Q: The target is a ribosome hibernation-promoting factor of the HPF/YfiA family, from an unclassified Paraclostridium: MNIRVIGKNINPTESINAKIESKMEKLQQYLNVDTDVKVTISAEKEKQTVEVTVLPIKGPIIRAEEGQKDLYSAIDGVYDKLYKQLRKYKTRSKNRKIVIKV

The starting binder is an antibody Fv: VH: QVQLVQSGGEVKKPGASVKVSCKASGYTSTFSTISWVRQAPGQGLEWMGWILPSNGKTNYEQKFQGRVTMTTDTSTGTAYMELRSLTSDDTAVYYCARPNRFYSSGFNGAPMDVWGQGTTVTVSS VL: DIQLTQSPDSLAVSLGERATINCKSSQSLLSILLEVNLLAWYQQKPGQPPKLLIYWASNRASGVPDRFSGSGSGTDFTLTISSLQAEDVAVYYCQQLYTTPYTFGGGTKVDIK

The two are predicted to dock like this:
Amino acid sequence: MNIRVIGKNINPTESINAKIESKMEKLQQYLNVDTDVKVTISAEKEKQTVEVTVLPIKGPIIRAEEGQKDLYSAIDGVYDKLYKQLRKYKTRSKNRKIVIKV
Amino acid sequence: QVQLVQSGGEVKKPGASVKVSCKASGYTSTFSTISWVRQAPGQGLEWMGWILPSNGKTNYEQKFQGRVTMTTDTSTGTAYMELRSLTSDDTAVYYCARPNRFYSSGFNGAPMDVWGQGTTVTVSS
Amino acid sequence: DIQLTQSPDSLAVSLGERATINCKSSQSLLSILLEVNLLAWYQQKPGQPPKLLIYWASNRASGVPDRFSGSGSGTDFTLTISSLQAEDVAVYYCQQLYTTPYTFGGGTKVDIK
């Protein structure tokens, strides 16, 4: 899994990156090796947003977005959305994980 | 600051096995892969594979499949690489390496920013 | 597997002059999603482990002097040392991180002329 964290108006700290990596590890079981994952964190005046895009080998692009006052809460929320989407794909494909390296 | 300290050099006979250790000191992430790279005398770098300490997942280069086993001991912060059925072609310096957390890649494909000092393995009859 | 071809195999450059090292990939290293080229450059001095210089083709690692720069995209990449110093005598390797196995280039030895 290749993860890039992009900050818009906010610099990713070591603790933010550790939180993101911890959550993405829990998704690794549904993803093959060399899957690309883009994480964009942005700060607006009163809202911090986390957007995650997963490019699977087969199937649609998996994307989730969460905005919260607290960035760590936004990371938790986006994880929950991704988790639900990835489990749905695994169930339909009879344990066929979607893995992409384009 | 992370440092990777490897076990000492070894001399082996053909057909033997070797197990090289790589201990992390200081701050580390269990979500970053630990890669193993070897270098034969006077030759270039050869990627062997990686292990993810948090769950023990591995990815091996095809040429080492069936001969290599990578493991970790999270209680000591130590990674291991075992290479079996040694031949003289396995004479090399063996390195462990891992990414810096600031590159935010915790699994695979991350650049190798922290390297162990290397372990020389000599296979001679 | 992705092959990386480095050129030249060796290079002699006068102190203070520019050194240029090329790495060519058998396929594109550009991640469409990540919008970066998954290529790294390493410096290795005799008796030492490799040291990361450049990641994602053009980003300097922490503590790497400004005289080191990376460029290129897709299949063609360049490491440039703008003003060679005595301590830059080493072998330089590119590595692709696009897909396993994460292959290295054959290396380029840089010496003082």

Where do they meet?

A: The site spans a helix bearing Glu21, Glu25 and Gln28, the N-terminal stretch from Met1 to Arg4, a loop with Val33 and Asp34, and the strands beyond. Those are target residues; binder residues are always marked HC (heavy chain) or LC (light chain), numbered sequentially along each. Every structure and outcome here is a prediction, and none rests on a binding measurement.

Q: What happens in round one, with HC N55G and LC L33Y?

A: The pair is predicted to be severely damaging. LC Leu33, in CDR-L1, lay against Asp36, Val37, Lys38, Thr53 and Leu55, while HC Asn55, in CDR-H2, had no stable partner. Tyrosine may be too bulky for that patch, but the variant has no reliable pose and neither edit can be blamed separately.

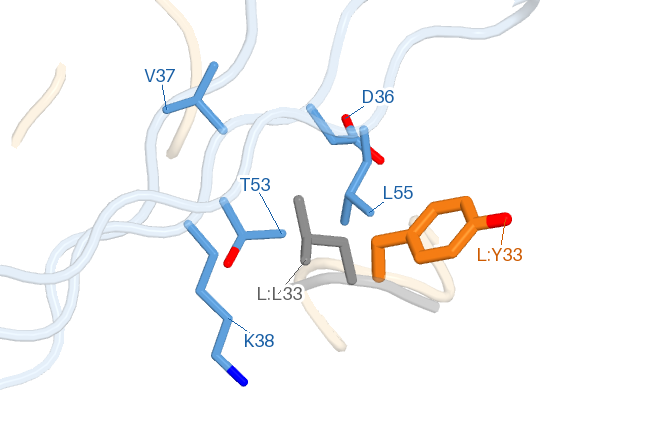
LC L33Y beside Asp36, Val37, Lys38, Thr53 and Leu55, with the old side chain gray, the new one orange and target residues blue. Only one of the repeated predictions is pictured each time, with dashes for its possible hydrogen bonds; some don't hold up in repeat predictions, and the text doesn't count them.

Q: And LC L33Q alone?

A: This is predicted to be highly damaging, again leaving the pose uncertain. Glutamine is near leucine in size but polar, which suggests that the patch favors a nonpolar side chain.

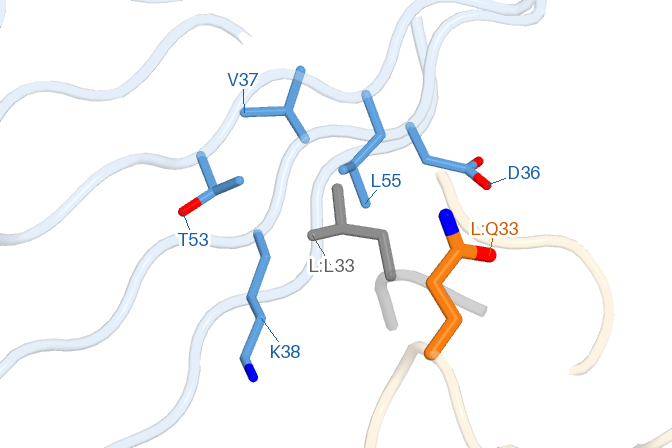
LC L33Q with target Asp36, Val37, Lys38, Thr53 and Leu55.

Q: What about HC N55T?

A: It is predicted to be damaging. Threonine only grazes Glu25, and the backbone hydrogen bond between HC Asn108 and Met1 disappears. The local contacts do not explain that loss.

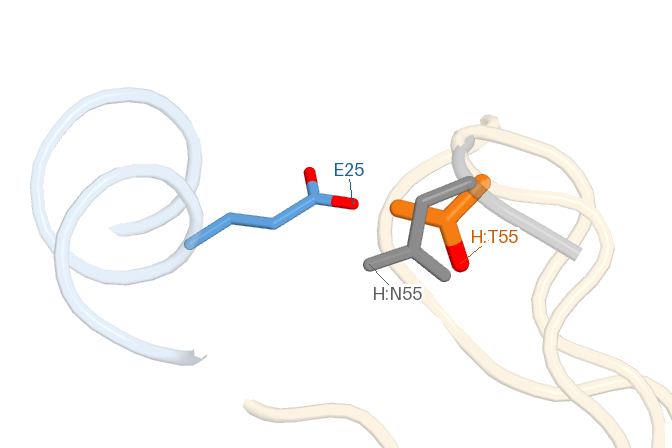
HC N55T near target Glu25.

Q: How do LC L34K and LC E35F fare?

A: Together they are predicted to be very damaging, with no dependable pose. LC Leu34 rested against Asn2, Arg4, Asp36 and Lys38, with a backbone hydrogen bond to Arg4; LC Glu35 brushed Arg4 and Lys38. Adding a positive charge and removing a negative one beside two basic residues plausibly causes repulsion.

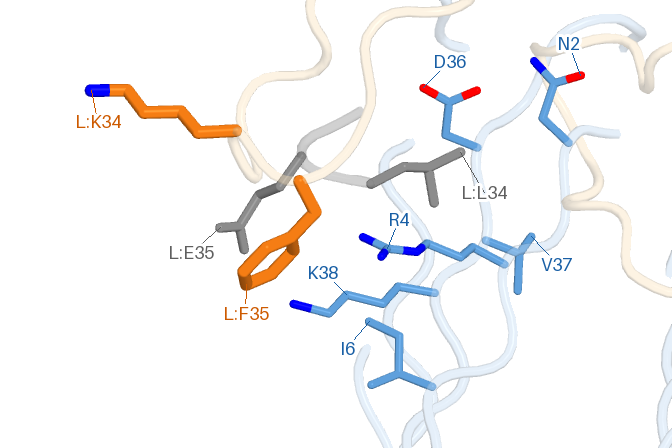
LC L34K and LC E35F overlaid on the working design's pose, near Asn2, Arg4, Asp36 and Lys38.

Q: Round five combines HC F31E, LC V36W and LC Y102H. What follows?

A: The combination is predicted to be severely damaging. HC Phe31, in CDR-H1, covered Glu21, Ser22 and Glu25, where another glutamate could be repelled. However, LC Val36 also touched Arg4 and LC Tyr102 hydrogen-bonded to Asp34, and without a trustworthy pose the cause stays open.

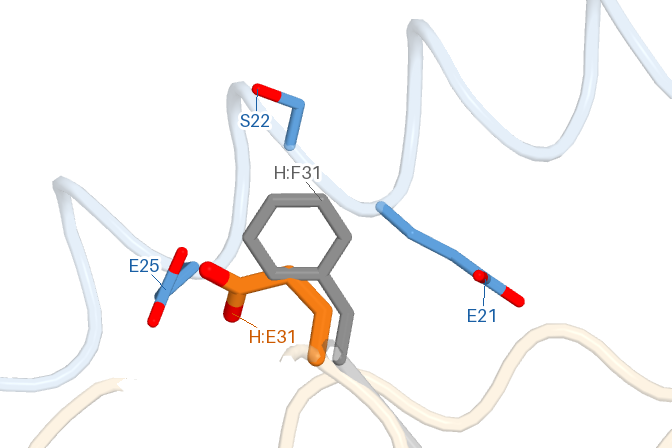
HC F31E overlaid on the working design's pose, beside Glu21, Ser22 and Glu25.

Q: What of HC S54K, LC L34T and LC Y98D?

A: These are predicted to be highly damaging, and no clear pose emerges. HC Ser54 hydrogen-bonded to Glu25, and LC Tyr98 skimmed Asn2 and Asp34. Threonine may cover less than LC Leu34 did, and the new aspartate may repel Asp34.

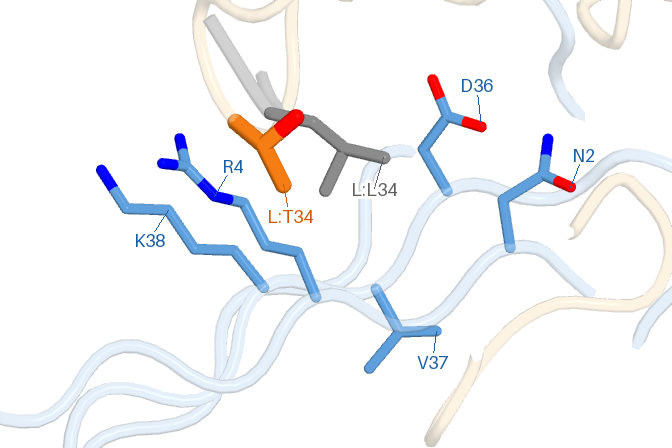
LC L34T overlaid on the working design's pose, with Asn2, Arg4, Asp36, Val37 and Lys38.

Q: And HC K57Y, HC N108E and LC Y102N?

A: The set is predicted to be damaging, with the pose unresolved. HC Lys57 had no lasting contact, whereas HC Asn108 bonded to Met1 backbone to backbone and LC Tyr102 bonded to Asp34. Extra negative charge may suit this acidic site poorly, though no edit is isolated.

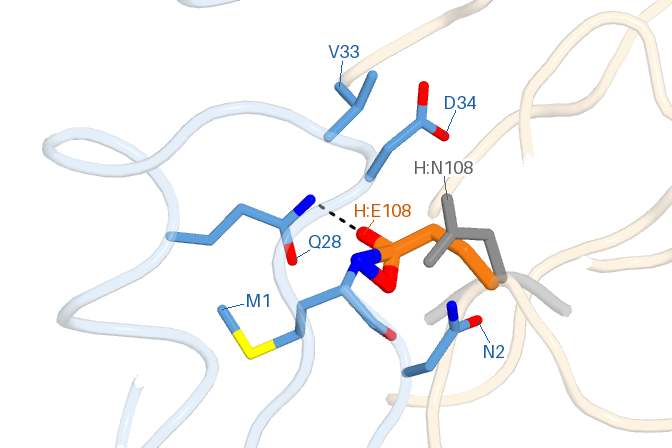
HC N108E with target Met1, Asn2, Gln28, Val33 and Asp34.

Q: What comes of HC Y27F, HC S105R and LC Y98E?

A: They are predicted to be very damaging. All three originals made only glancing contacts: HC Tyr27 with Glu14, HC Ser105 with Met1, Ile3 and Glu21, and LC Tyr98 with Asn2 and Asp34. Crowding by arginine or repulsion of glutamate is conceivable, but there is no credible pose to check.

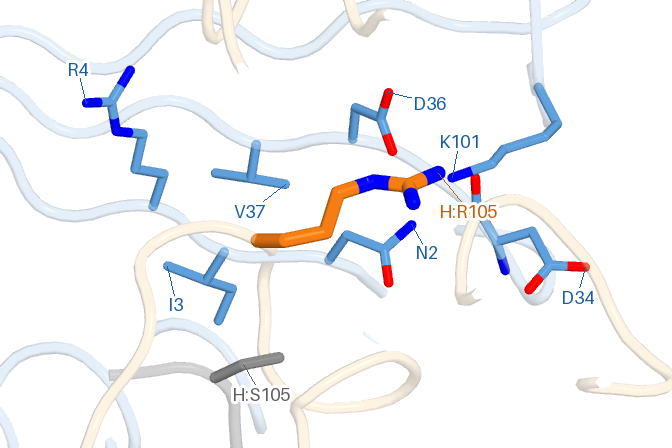
HC S105R overlaid on the working design's pose, with target residues including Asn2, Ile3 and Arg4.

Q: What does HC G109S do?

A: It is predicted to be advantageous and enters the working design. This CDR-H3 glycine merely brushed Asn2; serine forms hydrogen bonds to the backbone of Ile3, probably anchoring the loop along the strand. The pose shifts: HC Ser32 bonds to Glu25 and HC Phe102 meets Ala18, while HC Phe107 leaves Met1, Glu25 and Gln28.

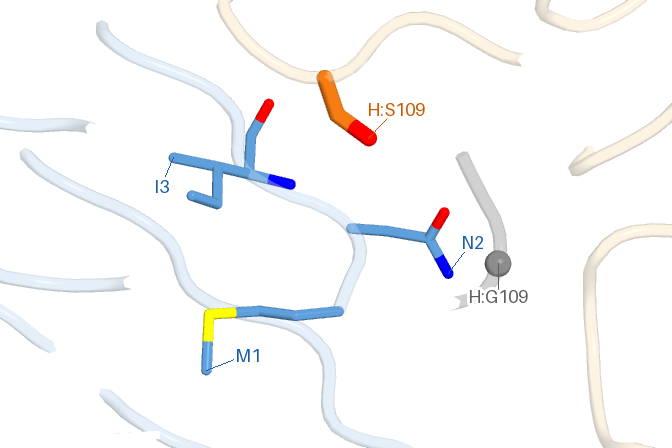
HC G109S with Met1, Asn2 and Ile3, the earlier binder superposed on the variant's pose.

Q: How about HC G106T with LC L33I?

A: This pair is predicted to be damaging. HC Thr106 only skims Met1, Asn2 and Ile3, as the glycine did Val5. LC Ile33 keeps Asp36 and Thr53 and reaches Ile61, but loses Val37, Lys38 and Leu55. The pose moves, and the HC Ser32 and HC Phe102 contacts go. Leucine's shape may matter, although either edit could be responsible.

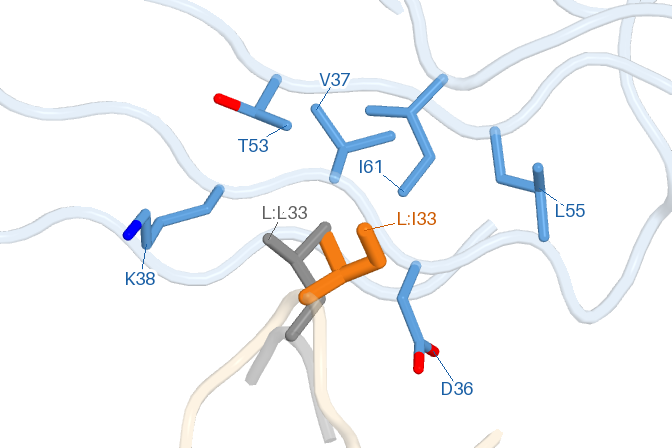
LC L33I with target Asp36, Val37, Lys38, Thr53, Leu55 and Ile61.

Q: And HC T33Y with LC T99R?

A: The two are predicted to be advantageous, and both are kept. HC Thr33 scarcely reached Gln28; the longer tyrosine hydrogen-bonds to it and to the Met1 backbone. In CDR-L3, LC Arg99 rests against Asp34 where threonine hydrogen-bonded, placing positive charge beside an acid. Either could outweigh the loss of HC Ser32's bond to Glu25.

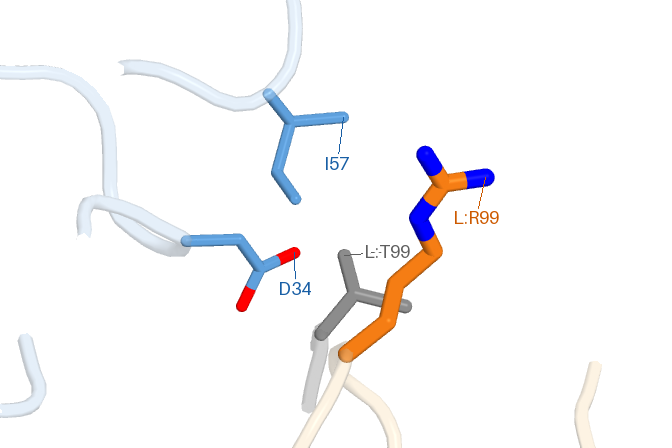
LC T99R with target Asp34 and Ile57.

Q: What does LC T100H bring?

A: It is predicted to be advantageous and joins the working design. Histidine preserves threonine's backbone and side-chain hydrogen bonds to Asp34 and also lies against Val33 and Asp34. That added surface probably helps, even though LC Tyr102 loses its bond to Asp34.

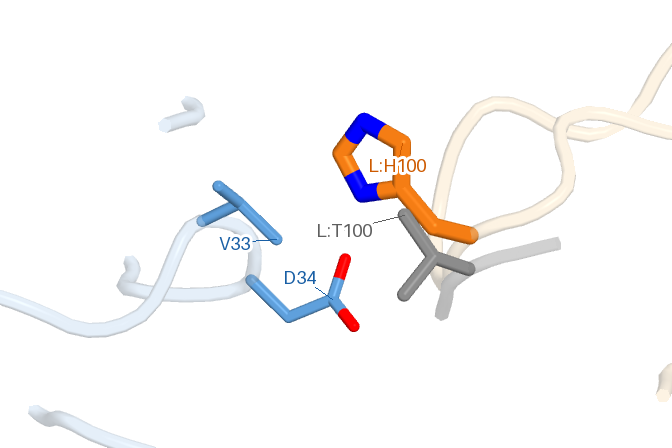
LC T100H with target Val33 and Asp34.

Q: What about HC N59S, LC V36I and LC H100L?

A: As a group they are predicted to be damaging. LC Leu100 still touches Val33 but loses both hydrogen bonds to Asp34, the likeliest cost. HC Ser59 gives up a faint contact with Val33, while LC Ile36 sits more firmly on Arg4.

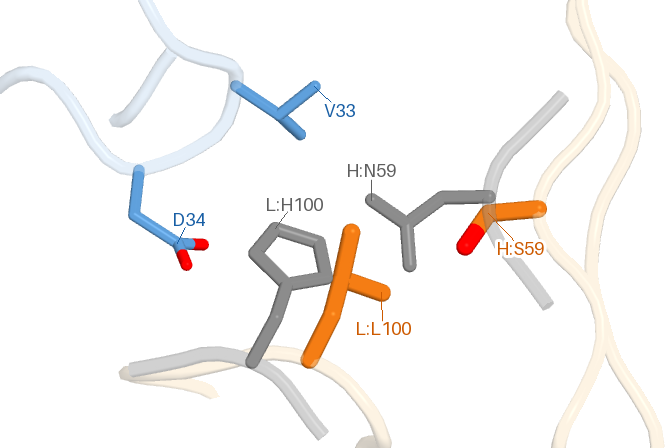
LC H100L and HC N59S with target Val33 and Asp34.

Q: And LC R99N?

A: That edit is predicted to be damaging. Arginine by now spans Asp34 and Ile57; asparagine reaches only Asp34, and LC Leu38 loses contact with Asn2. Length, and perhaps positive charge, seems useful here.

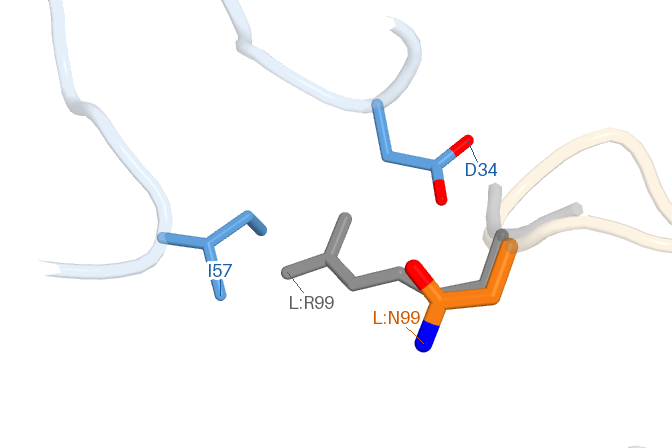
LC R99N with target Asp34 and Ile57.

Q: How do HC S104G, HC F107Y and LC V36I fare?

A: The trio is predicted to be advantageous and is carried forward. HC Phe107 lay against Ile3, Asn17 and Glu21; tyrosine covers Met1, Ile3 and Glu25, and hydrogen-bonds to Glu25 and Gln28. HC Lys57 gains a salt bridge to Glu25 as HC Ser54 loses its bond there. LC Ile36 again rests on Arg4, and HC position 104 has no steady contact either way. The tyrosine hydroxyl is a plausible cause, but is not isolated.

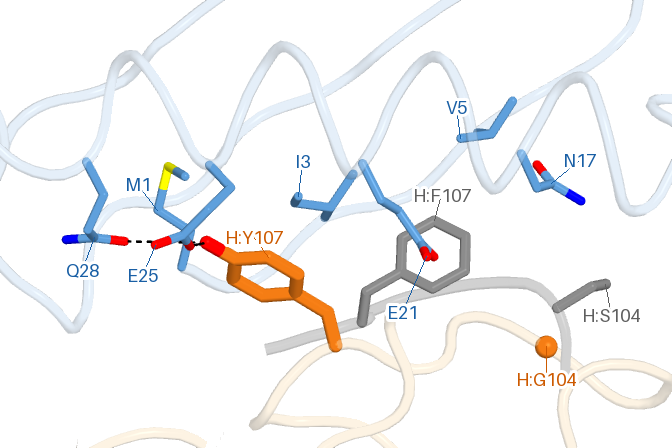
HC F107Y and HC S104G with target residues including Met1, Ile3, Glu21, Glu25 and Gln28.

Q: What happens with HC N100R, HC Y103P and HC N108K?

A: They are predicted to be damaging. HC Lys108 touches Met1 and bonds to Gln28, but gives up asparagine's hydrogen bond to the Met1 backbone. The HC Lys57 salt bridge and HC Gly106's bond to Glu21 also go, although HC Arg101 gains a bridge to Glu14. The other two positions make no stable contact before or after, yet could reshape CDR-H3.

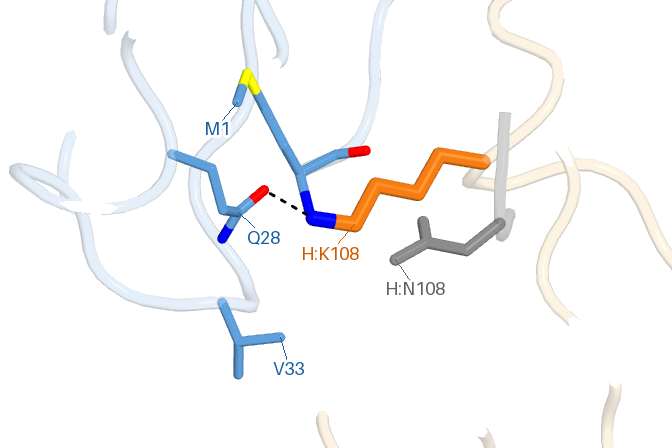
HC N108K with target Met1, Gln28 and Val33.

Q: Which design comes out ahead overall?

A: The working design from round fifteen, carrying HC T33Y, S104G, F107Y and G109S with LC V36I, T99R and T100H. It is predicted to be far better than the start, with a confidently modelled interface.

Its sequence is: VH: QVQLVQSGGEVKKPGASVKVSCKASGYTSTFSYISWVRQAPGQGLEWMGWILPSNGKTNYEQKFQGRVTMTTDTSTGTAYMELRSLTSDDTAVYYCARPNRFYGSGYNSAPMDVWGQGTTVTVSS VL: DIQLTQSPDSLAVSLGERATINCKSSQSLLSILLEINLLAWYQQKPGQPPKLLIYWASNRASGVPDRFSGSGSGTDFTLTISSLQAEDVAVYYCQQLYRHPYTFGGGTKVDIK

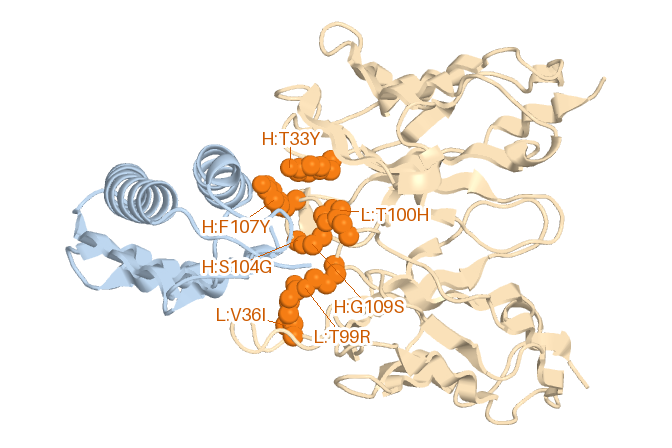
The whole final complex, target pale blue and binder pale orange, with side chains that differ from the start as orange spheres.

Q: What does this target want from a binder?

A: On the acidic helix, the predictions favor aromatic cover from HC Phe31 and hydrogen-bond donors or positive charges. In the final model, HC Tyr33, HC Asn55, HC Lys57 and HC Tyr107 converge on Glu25, while HC Arg101 pairs with Glu21. At the N-terminus they favor small polar residues, HC Asn108 and HC Ser109, bonding to Met1 and Asn2.

The strands appear to suit LC Leu33 and LC Leu34, and the Asp34 loop a long, basic LC Arg99 beside a hydrogen-bonding ring, LC His100. The predictions argue against polarity at LC 33 and shortening LC 99. More tentatively, since those edits came in groups, they discourage replacing LC Leu34, a purely nonpolar LC 100, and new acids facing the target's own.